Side-chain substitutions in a minibinder against RNA polymerase subunit sigma-24

The target was RNA polymerase subunit sigma-24 from Desulfitibacter, or possibly one domain of it: MENFTEIYKRYKLMIYRYFLYLTTSDYLAEELTQETFYQVYVSYGEFKGGSSISTWIIAIARRVYLKYLRQDKKQLTLENGLDEVCAAIDGLPEVILDNKEFRKEILDTLQLLPEIYRSVIILREIEERSFEEIAAVLGKSPSSIRVILHRAKKRFRELFNAKIG

The starting design was a minibinder of 68 residues: MKIEFKSKKEFEKFIKLLHIYLSLKIAKAVFSSSDEDDFDLSPKAKKRVKEFIKKNEKEIDEIAELLK

The predicted pose of the binder on its target:
Amino acid sequence: MENFTEIYKRYKLMIYRYFLYLTTSDYLAEELTQETFYQVYVSYGEFKGGSSISTWIIAIARRVYLKYLRQDKKQLTLENGLDEVCAAIDGLPEVILDNKEFRKEILDTLQLLPEIYRSVIILREIEERSFEEIAAVLGKSPSSIRVILHRAKKRFRELFNAKIG
Amino acid sequence: MKIEFKSKKEFEKFIKLLHIYLSLKIAKAVFSSSDEDDFDLSPKAKKRVKEFIKKNEKEIDEIAELLK
């Protein structure tokens, strides 16, 4: 049996990245990561092996995030995340530094999406998960994920155009 | 609980790289694989998106390696 310490070390960065992508807040990402691994710890004996352990942990992480949203916790944390994405990153190509305002518009648009749309875009396009893995995380069919992804991208474009236009 | 890095500077660099990577991947995923003449984007938005993707497309893979 793989012990909890090994699971935590192996997957903590993956879960932290997932929350950072979802929230664009390092404070929230740290808080939600801690809660996720607490839930992994208390649920560890219940893992049945029907999916990969990483998919199982991501599913727990998403449930933790949804609980956070339902608790009407203030959206106060969104003020923290994006201010310093910008120009001071050593070692990056100069062309990337020139686009900081545009990057902010993209990330802000992502945050305007409903949670399920954000999750599907992140899991598919950033984390490169299969439709089957995403379906397991969301509790939906793989065919539903294809439809949701299409709609999520369309909604993103609509919101982005409204901000820029 | 903090993610363990050698220094706070390394952690901050990692966070910034993740945000840049996210923005690049999102732009490419959303804007380059659908209808080329983007049915609802203004001419200004189309130009900005095309320039952003073109200027950064070489760097996406390099940034992905840095994040691994």
């Amino acid at each position: 049996m793989e012990n909890f310490t090994e699971i935590y070390k192996r997957y903590k960065l993956m879960i932290y990245r997932y929350f950072l992508y979802l929230t664009t807040s390092d404070y929230l990402a740290e808080e939600l990561t801690q809660e996720t691994f607490y839930q992994v710890y208390v649920s560890y004996g219940e893992f049945k092996g029907g999916s990969s352990i990483s998919t199982w942990i991501i599913a727990i992480a998403r449930r933790v995030y949804l609980k956070y949203l339902r608790q009407d916790k203030k959206q106060l944390t969104l003020e923290n995340g994006l201010d310093e994405v910008c120009a001071a990153i050593d070692g990056l190509p100069e062309v990337i530094l020139d686009n900081k305002e545009f990057r902010k518009e993209i990330l802000d648009t992502l945050q305007l999406l409903p949670e399920i749309y954000r999750s599907v875009i992140i899991l598919r396009e950033i984390e490169e998960r299969s439709f089957e893995e995403i379906a397991a995380v969301l509790g939906k069919s793989p065919s539903s994920i294809r439809v949701i992804l299409h709609r999520a991208k369309k909604r993103f474009r609509e919101l982005f155009n409204a901000k820029i236009g | 609980m903090k993610i363990e890095f050698k220094s706070k500077k390394e952690f901050e660099k990692f966070i910034k790289l993740l945000h840049i990577y996210l923005s690049l991947k999102i732009a490419k995923a959303v804007f380059s694989s659908s209808d080329e003449d983007d049915f609802d984007l203004s001419p200004k938005a189309k130009k900005r998106v095309k320039e952003f993707i073109k200027k950064n497309e070489k760097e996406i893979d390099e940034i992905a390696e840095l994040l691994k």

The site was largely helical. The binder's first helix ran from target Leu13, Tyr16 and Leu20, across a hydrophobic patch formed by Ile106, Leu107, Leu110 and Ile126, to Phe156 and Arg157. A binder loop then passed target Asn161, and the second helix lay against target Asn99 and Phe102.

All structures and binding outcomes described here were computed, and none was measured. Each variant was made from, and compared with, the best design so far, called the baseline.

1. Proline in place of binder Ala29 ranked far worse than the starting design. The alanine, in the first helix, had rested against target Glu125 and made a backbone hydrogen bond to Lys153. The variant could not be placed on the target with confidence, so its contacts were unknown. Proline lacks the amide hydrogen that a helix needs, and it probably distorted this segment.

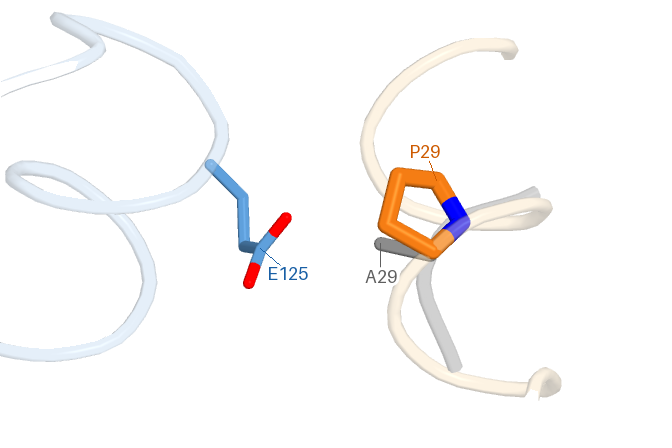
Proline in place of Ala29 near target Glu125, with the old side chain gray, the new one orange and the target blue. The close-ups each come from a single predicted structure, whose polar contacts are dashed; only those that persist from model to model count as bonds in the text.

2. Aspartate in place of Lys16, alanine in place of Leu22 and arginine in place of Lys44 together ranked better and gave a new baseline. Leu22 had reached target Tyr21, Leu107, Leu110 and Ile126, whereas alanine met only Tyr21. Asp16 grazed target Ile89, against which the lysine had packed, and position 44 made no lasting contact before or after. A smaller residue at 22 may have let the helix settle more comfortably, but no substitution was isolated.

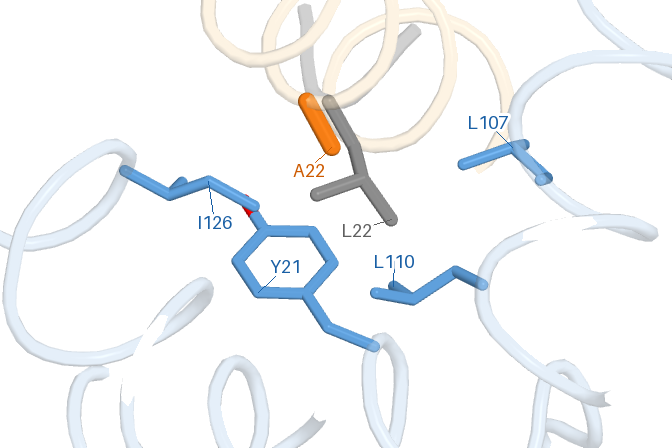
Alanine in place of Leu22, with target Tyr21, Leu107, Leu110 and Ile126.

3. Asparagine in place of Ala27 was predicted to be harmful and was dropped. Both residues only brushed target Ile106, and asparagine also brushed Phe102. Binder Ser23 lost target Leu107, although contacts appeared elsewhere, including a salt bridge from binder Arg48 to target Glu105. A polar amide with a low helix propensity was plausibly a poor fit beside this hydrophobic surface.

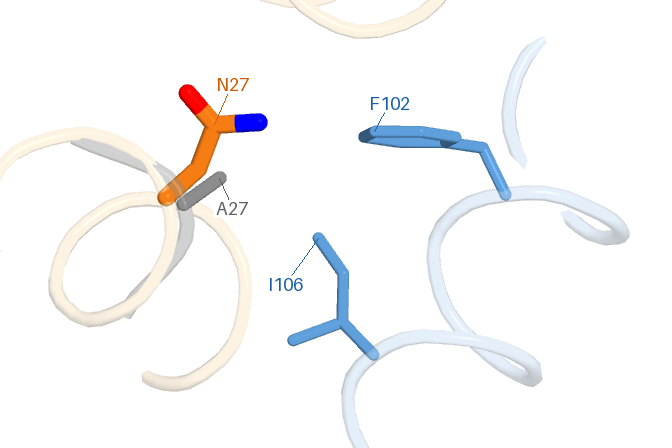
Asparagine in place of Ala27, beside target Phe102 and Ile106.

4. Proline in place of Lys8, aspartate in place of Glu12 and threonine in place of Lys13 left the ranking about the same, and the baseline stood. None of these first-helix positions engaged the target steadily in either form, which probably explained their tolerance. Farther away, binder Ala45 gained target Ile164 while binder Phe39 lost target Arg157.

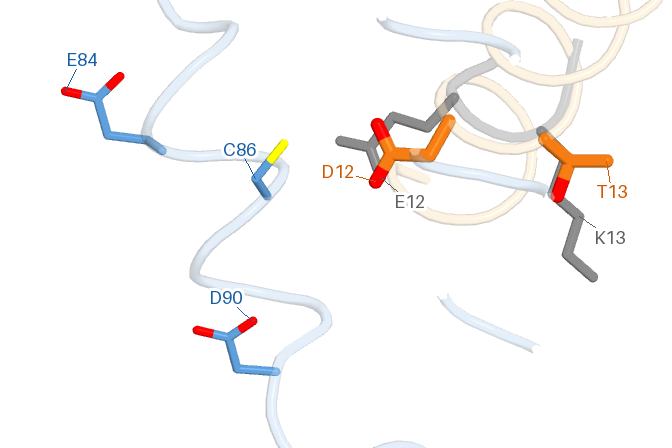
Aspartate in place of Glu12 and threonine in place of Lys13, with target Glu84, Cys86 and Asp90.

5. A variant with phenylalanine in place of Ala22, phenylalanine in place of Lys55 and glutamine in place of Leu67 ranked far worse and was discarded. Phe22 recovered the original leucine's contacts and added target Ile122, but neighboring binder residues His19, Tyr21 and Ser23 lost target Leu20, Ile126 and Ile106, respectively. This suggested that the ring wedged the helix away. The other substitutions could also have contributed: position 55 shifted from target Val95 to Asn99, and position 67 lost target Arg17.

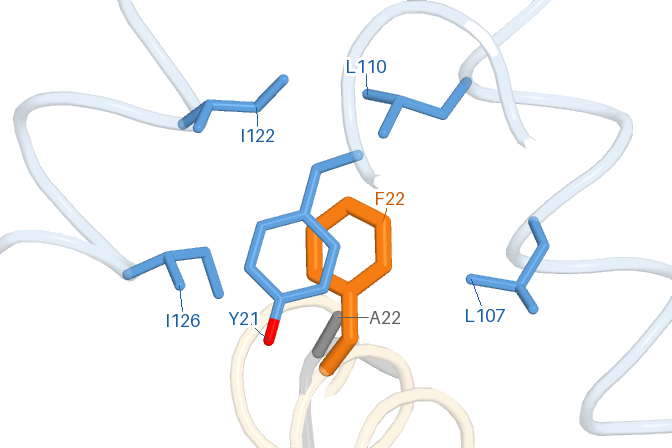
Phenylalanine in place of Ala22, among target Tyr21, Leu107, Leu110, Ile122 and Ile126.

6. Methionine in place of Phe11 was predicted to be harmless, but brought no gain and was not kept. In the baseline, the ring made only glancing contact with target Tyr16 and Asp26, and methionine retained a light touch on Asp26. Little seemed to depend on an aromatic residue here.

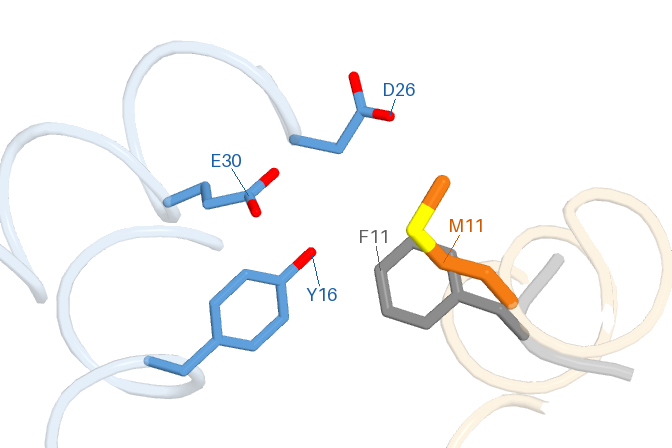
Methionine in place of Phe11, near target Tyr16, Asp26 and Glu30.

7. With phenylalanine in place of Lys25, tryptophan in place of Asp35 and phenylalanine in place of Arg44, the design ranked far worse, leaving the baseline unchanged. Lys25 had lain along target Glu125 and Ile126 and formed a salt bridge with Glu128, whereas phenylalanine kept only Ile126. The rings at 35 and 44, like the charged residues they replaced, found no steady partner. Both a poor match to the acidic patch and exposed aromatic surface may have been costly.

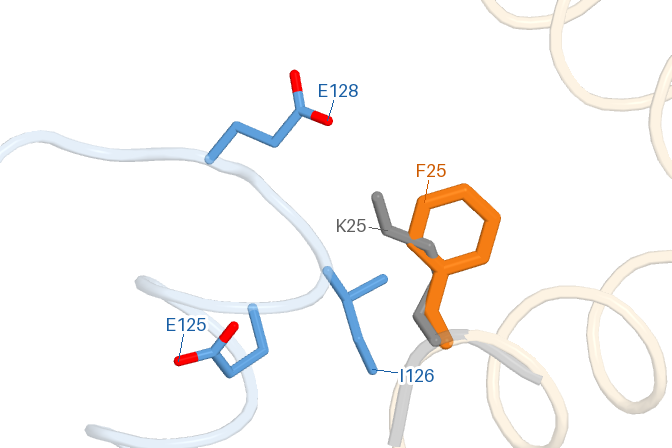
Phenylalanine in place of Lys25, with target Glu125, Ile126 and Glu128.

8. Isoleucine in place of Ala29, tryptophan in place of Phe39 and glutamine in place of Leu41 ranked worse and were set aside. Ile29 kept target Glu125 and added Ile121, Lys153 and Phe156. In the binder loop, position 39 moved from target Arg157 to Asn161, while position 41 lost its packing against that asparagine and Asp40 lost its backbone hydrogen bond to it. Crowding at 29 or a disturbed loop could each have accounted for the result.

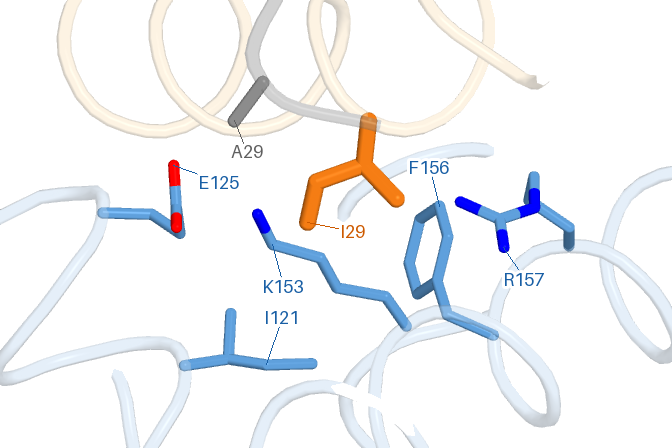
Isoleucine in place of Ala29, with target Ile121, Glu125, Lys153, Phe156 and Arg157.

9. Asparagine in place of Leu18, methionine in place of Lys25 and glutamate in place of Asp35 ranked level with the baseline and were not adopted. Asn18 preserved the packing against target Arg17, Leu20 and Tyr21 and added hydrogen bonds to Arg17 and Tyr21. Met25 gave up the salt bridge but lay along target Glu125, Ile126 and Glu128, and Glu35 skimmed target Lys153 and Arg157. The salt bridge thus appeared dispensable, unless the other gains masked its loss.

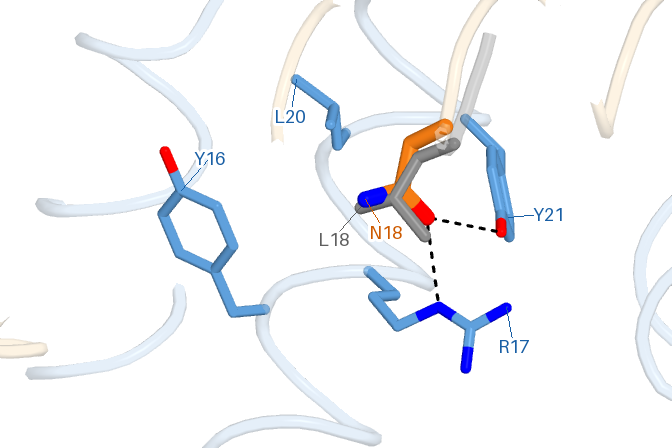
Asparagine in place of Leu18, with target Tyr16, Arg17, Leu20 and Tyr21.

10. Methionine in place of Ile3, with tyrosine in place of both Phe14 and Phe52, was predicted to be helpful, and this variant became the baseline. Position 14 exchanged packing against target Leu13 for a hydrogen bond to Arg17, an interaction suited to a tyrosine hydroxyl. Tyr52 kept target Asn99, Phe102 and Ile106 but lost Arg103. Position 3 lost its faint contact with target Leu13, while binder Met1 and Glu4 settled against target Lys12, and Met1 also against target Tyr16. The benefit could not be assigned to any single substitution.

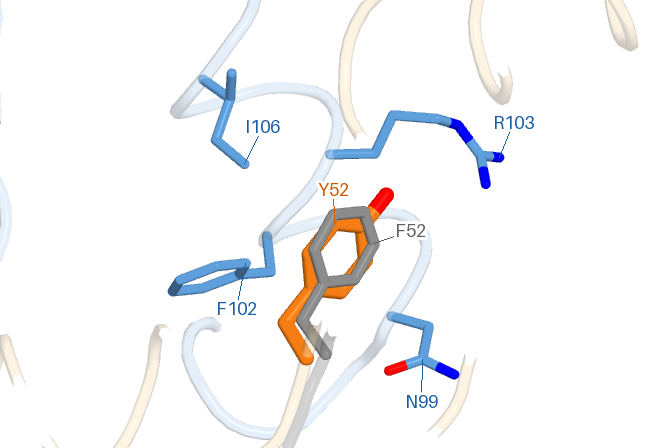
Tyrosine in place of Phe52, with target Asn99, Phe102, Arg103 and Ile106.

11. Leucine in place of His19 made no clear difference to the ranking, so histidine stayed. Leucine kept the contacts with target Leu20 and Leu107 and also reached Leu82. Either side chain apparently covered these leucines adequately.

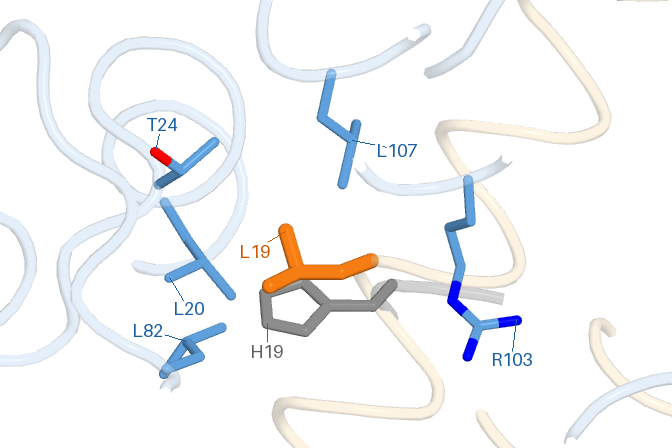
Leucine in place of His19, with target Leu20, Thr24, Leu82, Arg103 and Leu107.

12. Glutamate in place of Asp37 was predicted to be neutral and was not retained. Neither residue held a steady contact with the target from this loop position, and the substitution preserved the charge while adding only a methylene group.

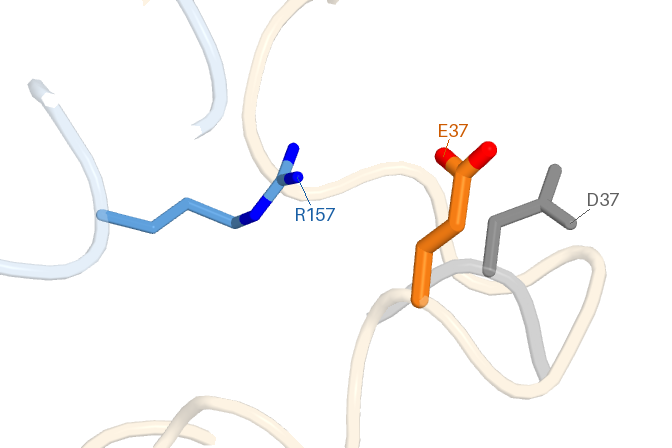
Glutamate in place of Asp37, near target Arg157.

13. Isoleucine in place of Val30, valine in place of Ser34 and leucine in place of Ala45 ranked about the same as the baseline, which was kept. Ile30 still lay against target Phe156 and Arg157 but lacked the backbone hydrogen bond to Arg157, and position 34 remained unengaged. Leu45 extended the alanine's contact with target Ile164 to Phe160 and Asn161. Binder Asp40 gained a salt bridge to target Lys154 but approached the like charge of Glu158, so gains and losses may have cancelled.

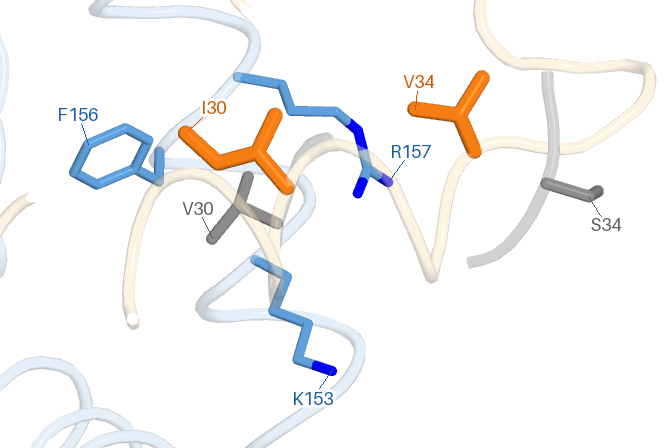
Isoleucine in place of Val30 and valine in place of Ser34, with target Lys153, Phe156 and Arg157.

14. Methionine in place of Arg48 ranked neither better nor worse, and the baseline stood. From the second helix, arginine had leaned on target Phe102, and methionine reached Leu97 and Ile164 as well. A nonpolar chain suited these neighbors chemically, yet the wider contact brought no predicted advantage.

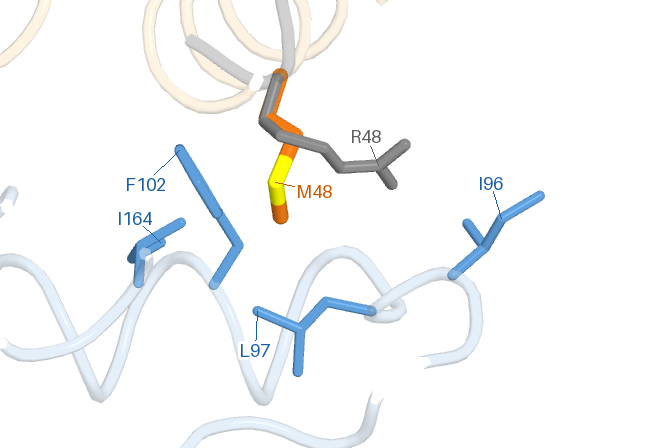
Methionine in place of Arg48, with target Ile96, Leu97, Phe102 and Ile164.

15. Isoleucine in place of Val30, this time alone, ranked better and was carried forward. Ile30 kept target Phe156 and the backbone hydrogen bond to Arg157, although it no longer packed against that arginine. The adjoining segment rearranged: binder Ser33 and Asp35 formed hydrogen bonds to target Arg157 and His150, respectively, while binder Phe31 left target Phe156, Arg157 and Phe160. Isoleucine may have fitted Phe156 better or favored the helix more than valine did. The accompanying substitutions in variant 13 had presumably offset this benefit.

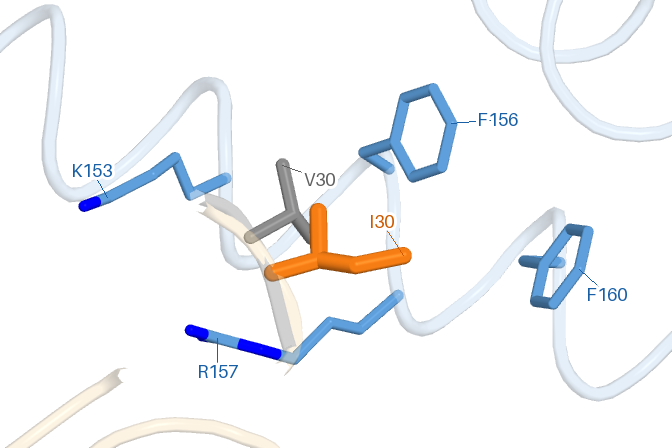
Isoleucine in place of Val30, with target Lys153, Phe156, Arg157 and Phe160.

16. Arginine in place of Lys2, methionine in place of Arg48 and isoleucine in place of Leu67 were together predicted to be helpful and were kept. Arg2 just reached target Glu30, whereas lysine had lacked a steady partner. Met48 added target Leu97 to the arginine's contacts with Phe102 and Ile164. Position 67 went from grazing target Arg17 to forming a backbone hydrogen bond with it, while the hydrogen bonds from binder Tyr14, Ser33 and Asp35 disappeared. Since Met48 alone had been neutral on an earlier baseline, the gain probably involved the other substitutions or their combination with it.

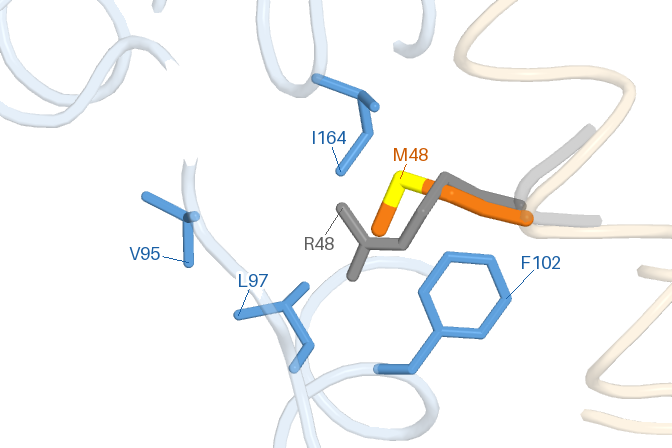
Methionine in place of Arg48, with target Val95, Leu97, Phe102 and Ile164.

Variant 16 was the best design overall, ranking far better than the start with a confidently predicted interface. It combined the substitutions of variants 2, 10, 15 and 16.

Its sequence was: MRMEFKSKKEFEKYIDLLHIYASLKIAKAIFSSSDEDDFDLSPRAKKMVKEYIKKNEKEIDEIAELIK

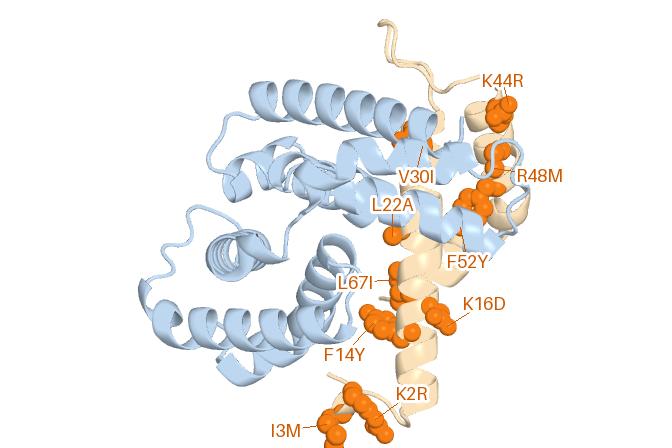
The final complex, with the target pale blue, the binder pale orange and side chains that differ from the start as orange spheres.

Against this target, the predictions favored a largely hydrophobic face spread over two helices. In the first, binder Ile15, Leu18 and His19 covered target Leu20 and its surroundings, while Ile26 met target Ile106, Leu110, Ile126 and Phe156. Isoleucine at 30, beside target Phe156, was the only substitution predicted to help on its own. A long, flexible side chain at 25, lysine or methionine, suited the surface around target Glu125 and Glu128. In the second helix, Met48, Val49 and an aromatic residue at 52 gathered around target Phe102, and the backbone of the connecting loop hydrogen-bonded to target Arg157 and Asn161.

The predictions also favored alanine at binder positions 22, 27 and 29. They disfavored proline at 29 and asparagine at 27 directly. Less certainly, because these came in combinations, they disfavored bulky residues at 22 and 29, aromatic rings in place of the charged residues at 25, 35 and 44, and disturbance of the loop at 39 and 41. Additional contact alone was a poor guide, since larger side chains often touched more of the target without ranking better.